A tryptophan side chain, large, flat and greasy, is the most distinctive feature of the site examined here. It lies on a helix of an Fe2OG dioxygenase domain-containing protein from Actinomycetes, the target. Around it are a hydrophobic helical face, a short strand and loops rich in glutamate. The binder is a minibinder of 64 residues. Both the structures and the outcomes below were computed by a prediction model, not measured, and real binding may differ.

Target sequence: MNTAPVHLASVLTREEAARWAATVLDPTPEVRDSCWRDGPDLTTIGEPVYRNRDRLGYYEERARATNRLLYGLYRDLYDRVASLFEARYGEQVSFVDRLAVPGFHLMRYAEPGTYEGGGWHLDELAWQVPYFVEHAAEVTGILNFTLPLAVPSGGTGMDLVDDQTGGAVHIAYEPGVVLFNEQEVRHRIGRSTTLAHHECRLTLQGHGVRMRGRVLLFW

Starting binder sequence: GLYISKKLHKRLAEFLARMAMEKGMPDKSAELMRLAYELDKINSEKEKEEILNEILKLYKEIMK

The two are predicted to dock like this:
Amino acid sequence: MNTAPVHLASVLTREEAARWAATVLDPTPEVRDSCWRDGPDLTTIGEPVYRNRDRLGYYEERARATNRLLYGLYRDLYDRVASLFEARYGEQVSFVDRLAVPGFHLMRYAEPGTYEGGGWHLDELAWQVPYFVEHAAEVTGILNFTLPLAVPSGGTGMDLVDDQTGGAVHIAYEPGVVLFNEQEVRHRIGRSTTLAHHECRLTLQGHGVRMRGRVLLFW
Amino acid sequence: GLYISKKLHKRLAEFLARMAMEKGMPDKSAELMRLAYELDKINSEKEKEEILNEILKLYKEIMK
Repeated sequence: MNTAPVHLASVLTREEAARWAATVLDPTPEVRDSCWRDGPDLTTIGEPVYRNRDRLGYYEERARATNRLLYGLYRDLYDRVASLFEARYGEQVSFVDRLAVPGFHLMRYAEPGTYEGGGWHLDELAWQVPYFVEHAAEVTGILNFTLPLAVPSGGTGMDLVDDQTGGAVHIAYEPGVVLFNEQEVRHRIGRSTTLAHHECRLTLQGHGVRMRGRVLLFW
Repeated sequence: GLYISKKLHKRLAEFLARMAMEKGMPDKSAELMRLAYELDKINSEKEKEEILNEILKLYKEIMK
């Protein structure tokens, strides 16, 4: 049995991933206005806990609003991810109103080139949500996942720190293949390489907490 | 399992220790770090639950 710190699981074919990428990249005006937040290096689609660590009441209000839009439009995509973890754990996956559904990172690259990724970090997002802290005795596991939908022509991925060796490891993304781990691992957005103009990196990611025989997925 | 939940609760204690320090409570931060180290040493669910109860008590004090 492989005891590697990360797991890979195919949940979409390459063709399905491409169709979902096209769908997400062509939002309705309401989704564009309410769920997209453009930054200099990264656009987010959805409401992540990491942007709301000091305003979790606001996060819950945003979660309710964005969940209606994103889950309503992308239900089948979310169900594919949920089915993976339902099969793995034998537990039902739930999306709850007060926690934002998993969301998207989008990076656009106007020109061919090599683009550095993000800085090293450790998510710890389960413990930033008071509900999970207050019920910590009932938490039996956590997970973090990324589902690539669009991968630049020269590749992209995630860099992880192997706690046993202290060395960095790069895991290449494949469209439709979920990368997930069941522990908190220091990581960063990996380098992207583009061979053509107007390429992008689009991923669906989120977090999960296993408790009371269910898996709660959120961002 | 016991080893997975110990790691989860150790990370919780470490997270809360940083929060306590940020809020100007170094004595609570130090106690939380002690509890994080205690989690490495224990070998039973009962011991883990006892340490977790101490962690949660400190959490409530920090969040007041």

The tryptophan is the target's Trp127. In the starting model, helix 1 of the binder ran across it: Leu12 sat against Trp127 and Val133, Phe15 against Trp127, Gln128 and Glu124, and Leu8 against Ile142 on the strand. The side chain of His9 hydrogen-bonded to the backbone of Ala136, Arg11 lay against Glu184, and Arg18 formed a salt bridge with Glu124. From helix 3, Leu52 touched Ala136 and Ala137, while Leu56 and Tyr59 met Val133. This design was the first template. Each round altered the current template, and a substitution was carried forward only if the prediction improved.

**Round 1: L12A**

The substitution L12A, in the middle of helix 1, was predicted to underperform the template by a wide margin. Leu12 of the binder had rested on the target's Trp127 and Val133, and Ala12 could not be placed there with confidence. Alanine keeps only a stub of leucine's side chain, so the likely reason is lost hydrophobic contact at the tryptophan. The template stayed as it was.

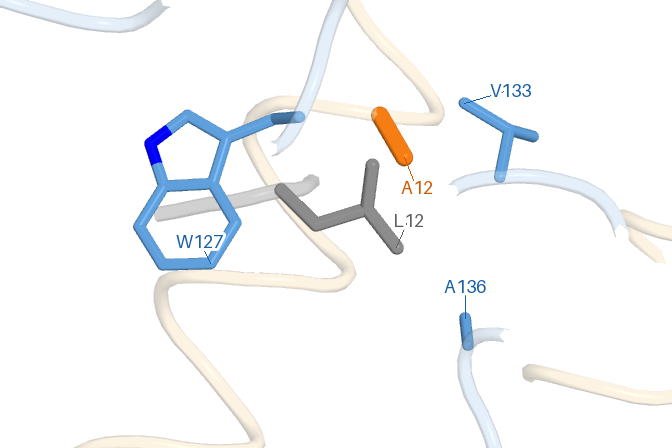
Close-up of L12A, with the old side chain in gray, the new one in orange and the target's Trp127, Val133 and Ala136 in blue. Each close-up shows one of several predicted models, with close polar atoms joined by dashes; the discussion ignores those that don't recur across predictions.

**Round 2: L8T and Y59A**

With L8T on helix 1 and Y59A on helix 3 introduced together, the modelled complex was much weaker. Leu8 had touched the target's Ile142, and its backbone had hydrogen-bonded to Trp127; Thr8 leaned on Trp127 instead. Tyr59 had covered Val133, where Ala59 left only a faint contact. Binder residues Lys7 and Met63 picked up new contacts with Gln183 and Val133, without rescuing the prediction. Both substitutions removed hydrophobic surface, which probably contributed, but the pair cannot be separated. Neither was kept.

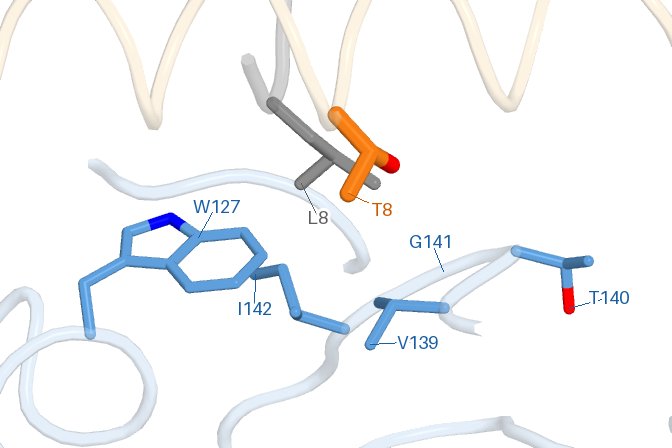
Close-up of L8T, with the target's Trp127, Val139, Thr140, Gly141 and Ile142.

**Round 3: E31M and K60R**

For E31M on helix 2 and K60R on helix 3, introduced together, the predicted verdict was a large improvement. Residue 31 had no steady contact with the target before or after. Lys60 had none either, but Arg60 formed a salt bridge with the target's Glu134, a pairing of opposite charges that may have helped. Elsewhere, the binder's Arg11 came to rest on Glu124 while Arg18 gave up its salt bridge to that same residue. Because the two substitutions arrived together, the gain cannot be assigned to either. Both entered the template.

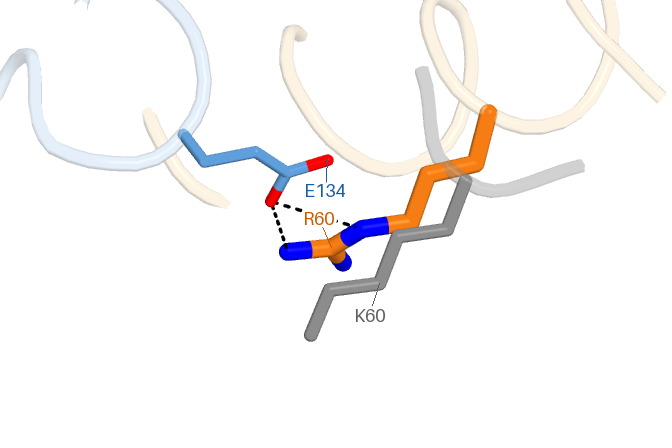
Close-up of K60R, with the target's Glu134.

**Round 4: F15M**

Predicted binding by the F15M variant, altered on helix 1, trailed that of the template by a wide margin. Phe15 had spread over the target's Glu124, Trp127 and Gln128, whereas Met15 kept only Trp127. The surroundings shifted too: Leu8 of the binder regained its backbone hydrogen bond to Trp127 but left Val139 and Thr140, and Arg18 recovered its salt bridge with Glu124 as Arg11 let go of it. Methionine is hydrophobic but not aromatic, and a flexible chain may be a poorer partner for this surface than a flat ring. The template kept Phe15.

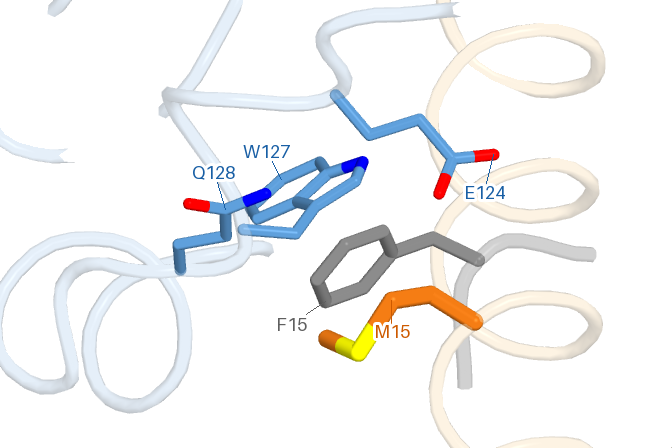
Close-up of F15M, with the target's Glu124, Trp127 and Gln128.

**Round 5: L12F and Y59I**

In comparison to the template, the binder carrying L12F on helix 1 and Y59I on helix 3 showed a large predicted loss of affinity. Leu12 had sat on the target's Trp127 and Val133, and Tyr59 on Val133 as well; neither replacement settled into a reliable position. Both new side chains are hydrophobic, so greasiness alone evidently did not suffice. Phenylalanine's bulk may have been awkward where leucine had fitted, though this pair leaves the blame undivided. Both were dropped.

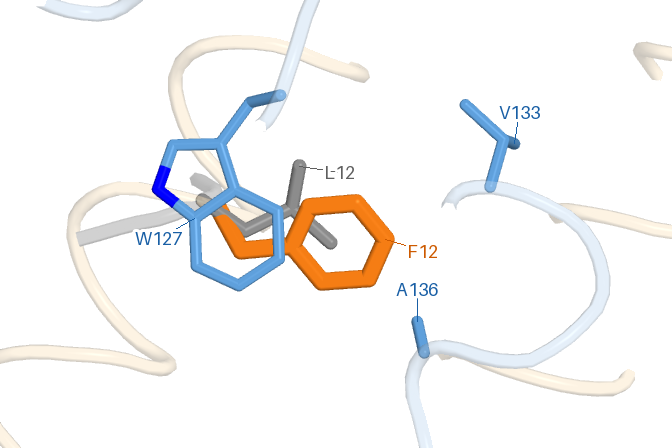
Close-up of L12F, with the target's Trp127, Val133 and Ala136.

**Round 6: L12R and R60K**

Within the binder, L12R on helix 1 combined with R60K on helix 3 was predicted to decrease affinity for the target greatly. Leu12 had covered Trp127 and Val133, and Arg60 had paired with Glu134. Neither Arg12 nor Lys60 could be placed confidently. A charged side chain is costly to bury against a hydrophobic patch, which probably counted against L12R, while R60K kept the positive charge. Still, their shares of the loss cannot be told apart. The template retained Leu12 and Arg60.

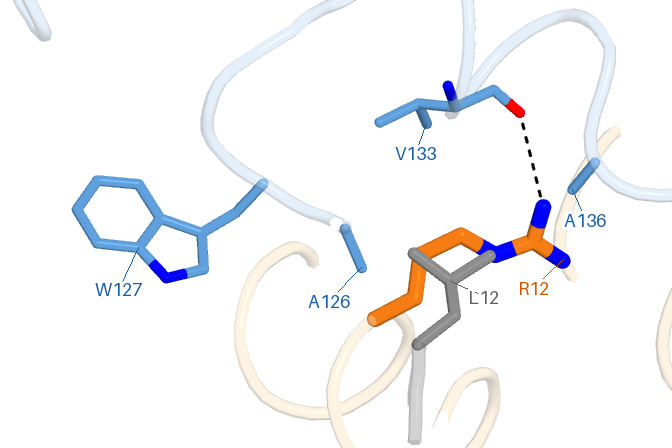
Close-up of L12R, with the target's Ala126, Trp127, Val133 and Ala136.

**Round 7: F15V**

The substitution F15V, on helix 1, was predicted to underperform the template, by a plain rather than a large margin. Val15 still reached the target's Glu124 and Trp127 but lost Gln128. Nearby, the binder's Arg11 moved onto Trp127, Arg18 regained its salt bridge with Glu124, and Leu8 exchanged its contacts with Val139 and Thr140 for a backbone hydrogen bond to Trp127. Valine is smaller than phenylalanine and has no ring, so it probably covered less of the tryptophan's surroundings. Phe15 remained in place.

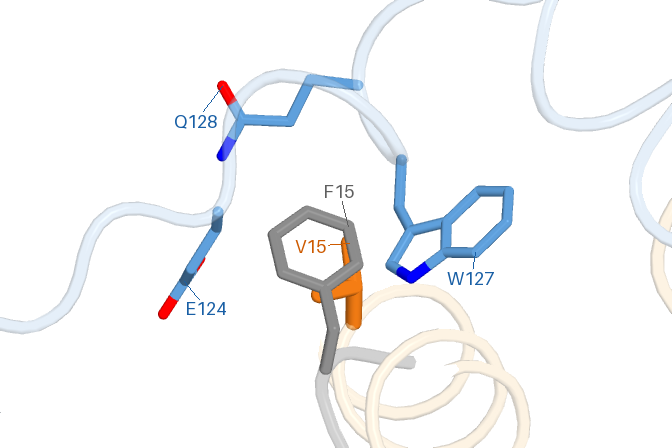
Close-up of F15V, with the target's Glu124, Trp127 and Gln128.

**Round 8: L8D**

When L8D was introduced near the start of helix 1, the modelled complex became much weaker. Leu8 of the template had nestled against the target's Val139, Thr140 and Ile142, and Asp8 found no dependable position there. Aspartate is small and negatively charged, a poor match for a largely hydrophobic strand surface, and the glutamates in the neighboring loop probably made it no more welcome. Leu8 was kept.

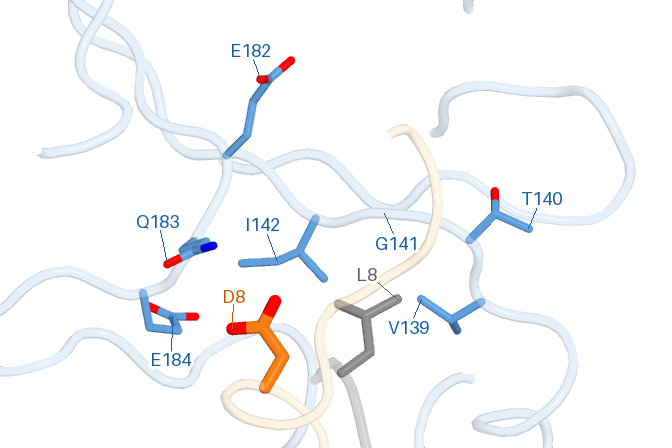
Close-up of L8D, with the target's Val139, Thr140, Gly141, Ile142, Glu182, Gln183 and Glu184.

**Round 9: F15W and R60H**

For F15W on helix 1 together with R60H on helix 3, the predicted verdict was a plain impairment. Trp15 touched the same target residues as Phe15 had: Glu124, Trp127 and Gln128. At the other position, the salt bridge between Arg60 and Glu134 shrank to a glancing contact from His60. Histidine is often uncharged near neutral pH, so a weakened charge pairing may be part of the answer, but the larger ring at position 15 could also have cost something. The template was unchanged.

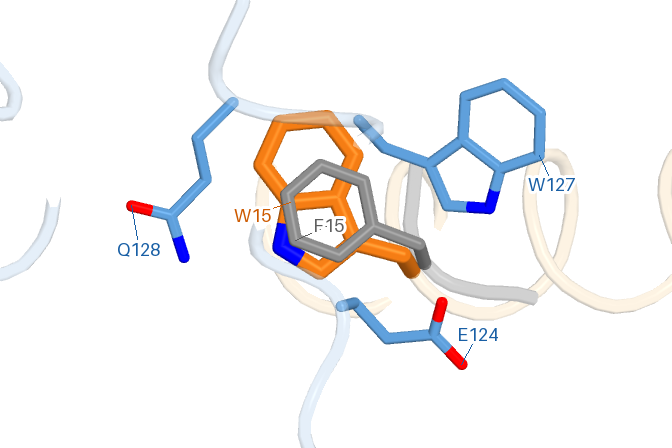
Close-up of F15W, with the target's Glu124, Trp127 and Gln128.

**Round 10: E14K**

Predicted binding by the E14K variant, altered on helix 1, plainly surpassed that of the template. Glu14 had been close to the target's Glu184, placing two negative charges near each other. Lys14 formed a salt bridge with that glutamate instead. Replacing repulsion with attraction is the likely reason for the gain, and here a single substitution accounts for it. E14K joined E31M and K60R in the template.

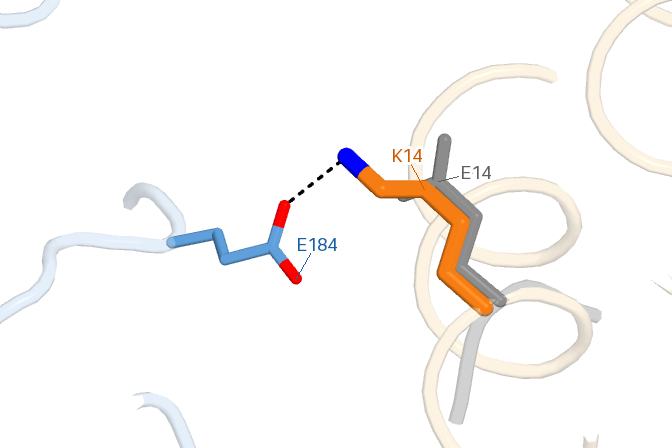
Close-up of E14K, with the target's Glu184.

**Round 11: R11Q**

In comparison to the template, the binder carrying R11Q on helix 1 showed a large predicted loss of affinity. Arg11 had been a busy residue: it lay against the target's Glu124, Gln183 and Glu184, formed a salt bridge with Glu124, and hydrogen-bonded through its side chain to the backbone of Glu182. Gln11 made only slight contacts, with Trp127, Ile142, Gln183 and Glu184. Arg18 of the binder took up a salt bridge with Glu124, but Lys14 lost the one it had with Glu184. Glutamine is polar but uncharged, so it could not replace arginine's charge among these acids. Arg11 stayed.

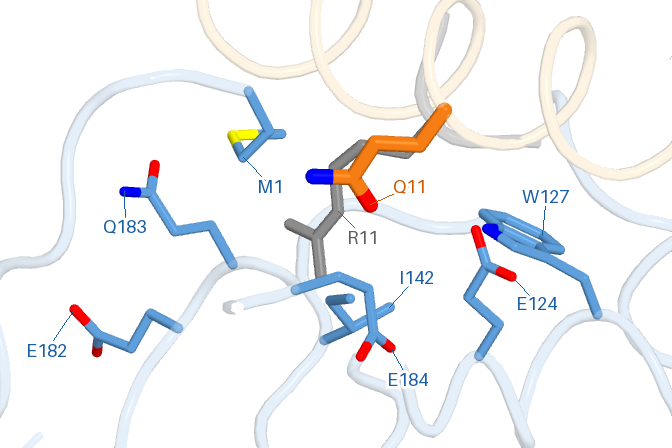
Close-up of R11Q, with the target's Met1, Glu124, Trp127, Ile142, Glu182, Gln183 and Glu184.

**Round 12: R11Y**

Within the binder, R11Y at the same helix 1 position was predicted to decrease affinity for the target, plainly but not drastically. Tyr11 made substantial contacts of its own, resting on Trp127, Ile142, Gln183 and Glu184 and hydrogen-bonding through its side chain to the backbone of Glu184. What it lacked was arginine's positive charge, and the salt bridge to Glu124 went with it. As in the previous round, Arg18 picked up Glu124 and Lys14 lost Glu184. The new aromatic contacts may have softened the loss without covering it. The template kept Arg11.

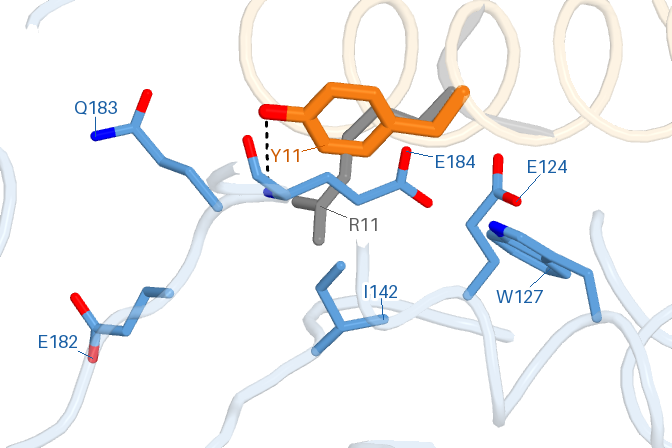
Close-up of R11Y, with the target's Glu124, Trp127, Ile142, Glu182, Gln183 and Glu184.

**Round 13: L12F**

The substitution L12F, this time alone on helix 1, was predicted to underperform the template by a wide margin. Phe12 touched the same target residues as Leu12, Trp127 and Val133, so a list of its own contacts does not explain the result. The changes lay beside it: the binder's His9 no longer rested on Ala136, and Arg11 no longer lay against Glu124. The larger ring may have disturbed its neighbors. Leu12 was retained.

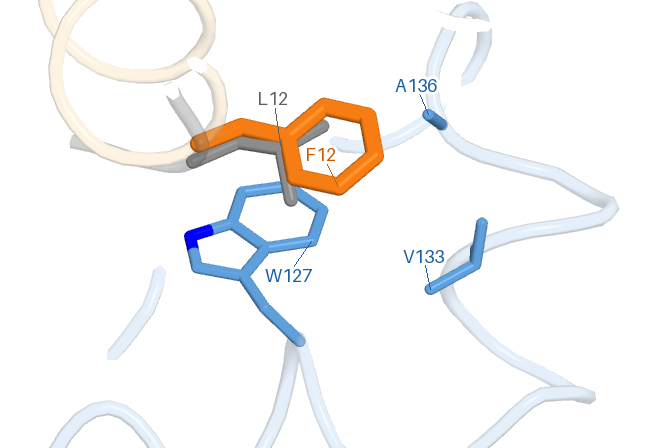
Close-up of L12F, with the target's Trp127, Val133 and Ala136.

**Round 14: Y59W**

When Y59W was introduced on helix 3, the modelled complex was about as strong as before. Tyr59 had rested on the target's Val133, and Trp59 reached Pro130 and Glu134 as well. Both side chains are large and aromatic, which may be why the exchange was tolerated, but the contacts do not show why the wider reach brought no benefit. With no predicted gain, the template kept Tyr59.

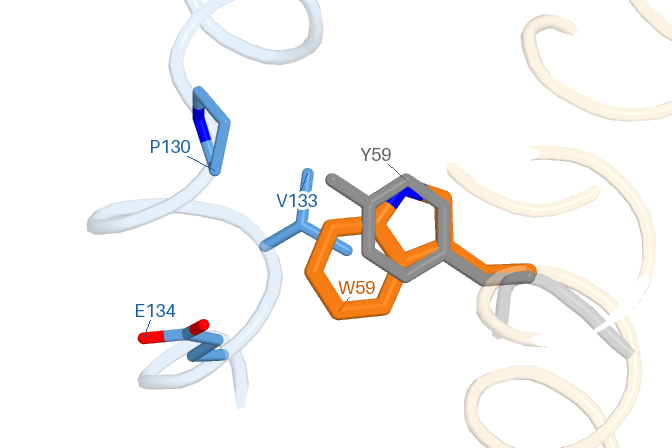
Close-up of Y59W, with the target's Pro130, Val133 and Glu134.

**Round 15: R11E**

For R11E on helix 1, the predicted verdict was a large impairment. The substitution reversed the charge of a side chain that had paired with the target's Glu124 and lain beside Glu184. Glu11 kept no more than a slight contact with Trp127. Lys14 of the binder again lost its salt bridge with Glu184, Leu8 left Gly141, and Arg18 gained Glu124. Repulsion between negative charges is the probable cause. Arg11 remained in the template.

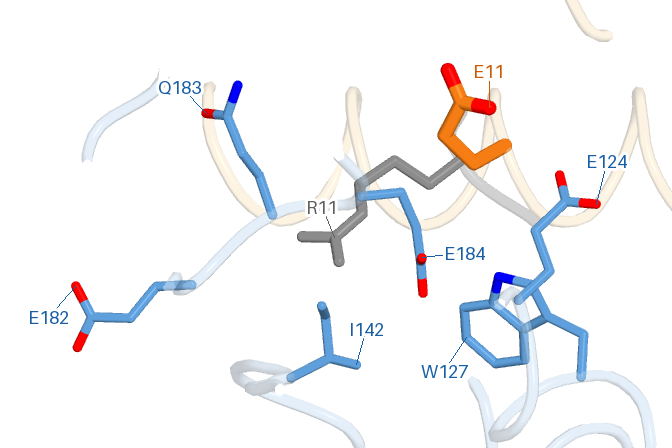
Close-up of R11E, with the target's Glu124, Trp127, Ile142, Glu182, Gln183 and Glu184.

**Round 16: L8R and L12S**

Predicted binding by the variant with L8R and L12S, both on helix 1, trailed that of the template by a wide margin. Leu8 had covered the target's Val139, Thr140, Gly141 and Ile142, and Leu12 had covered Trp127 and Val133. Neither Arg8 nor Ser12 took up a trustworthy position. Each substitution put a polar side chain where a hydrophobic one had been, which probably hurt, though their separate contributions are unknown. Neither was carried forward.

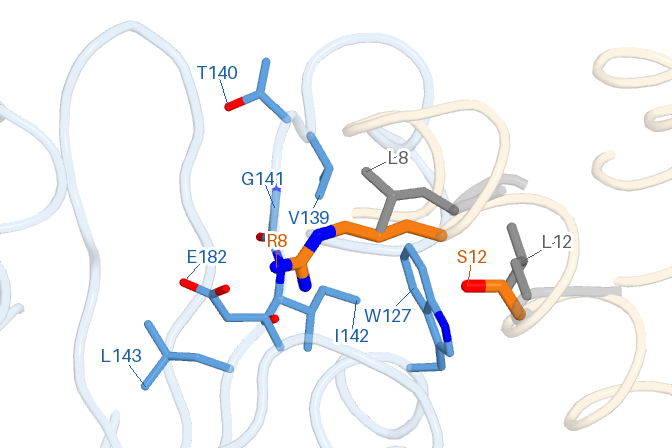
Close-up of L8R and L12S, with the variant laid onto the earlier design's pose and the target's Trp127, Val139, Thr140, Gly141, Ile142, Leu143 and Glu182.

**What this target wants from a binder**

The best design overall was therefore the template from round 10, which carries E14K, E31M and K60R and was predicted to bind far better than the starting binder.

Final binder sequence: GLYISKKLHKRLAKFLARMAMEKGMPDKSAMLMRLAYELDKINSEKEKEEILNEILKLYREIMK

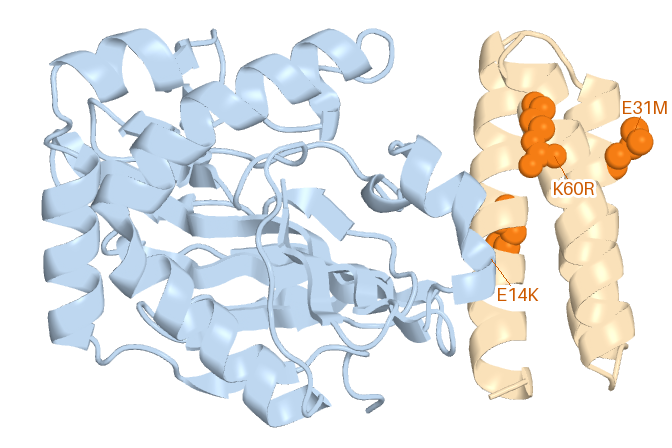
The whole final complex, with the target in pale blue, the binder in pale orange and the side chains that differ from the start as orange spheres.

The predictions favor a hydrophobic ridge on helix 1, flanked by positive charge. Position 12, against Trp127 and Val133, favored leucine: alanine and phenylalanine each fared much worse alone, as did the sets containing arginine or serine. Position 15 favored phenylalanine over methionine or valine; tryptophan was tested only alongside R60H, so its own effect is open. Position 8, facing the strand from Val139 to Ile142, called for a hydrophobic side chain. Aspartate failed there alone, while threonine and arginine failed only in company.

Around the glutamates, positive charge was the better choice. Arginine at position 11 outdid glutamine, tyrosine and glutamate, and lysine at position 14 improved on glutamate. Arginine at position 60 may help through Glu134, but it arrived with E31M, was never tested alone, and its salt bridge is not among the confident contacts of the final model. On helix 3, position 59 accepted tyrosine or tryptophan equally well; the smaller alanine and isoleucine appeared only in losing pairs. His9, Leu52 and Leu56 also touch the target but were never varied, so their importance remains untested.

For a new binder, the predictions favor keeping the leucines and the phenylalanine over the hydrophobic patch, placing arginine or lysine beside the acidic loops, and avoiding negative charge at either.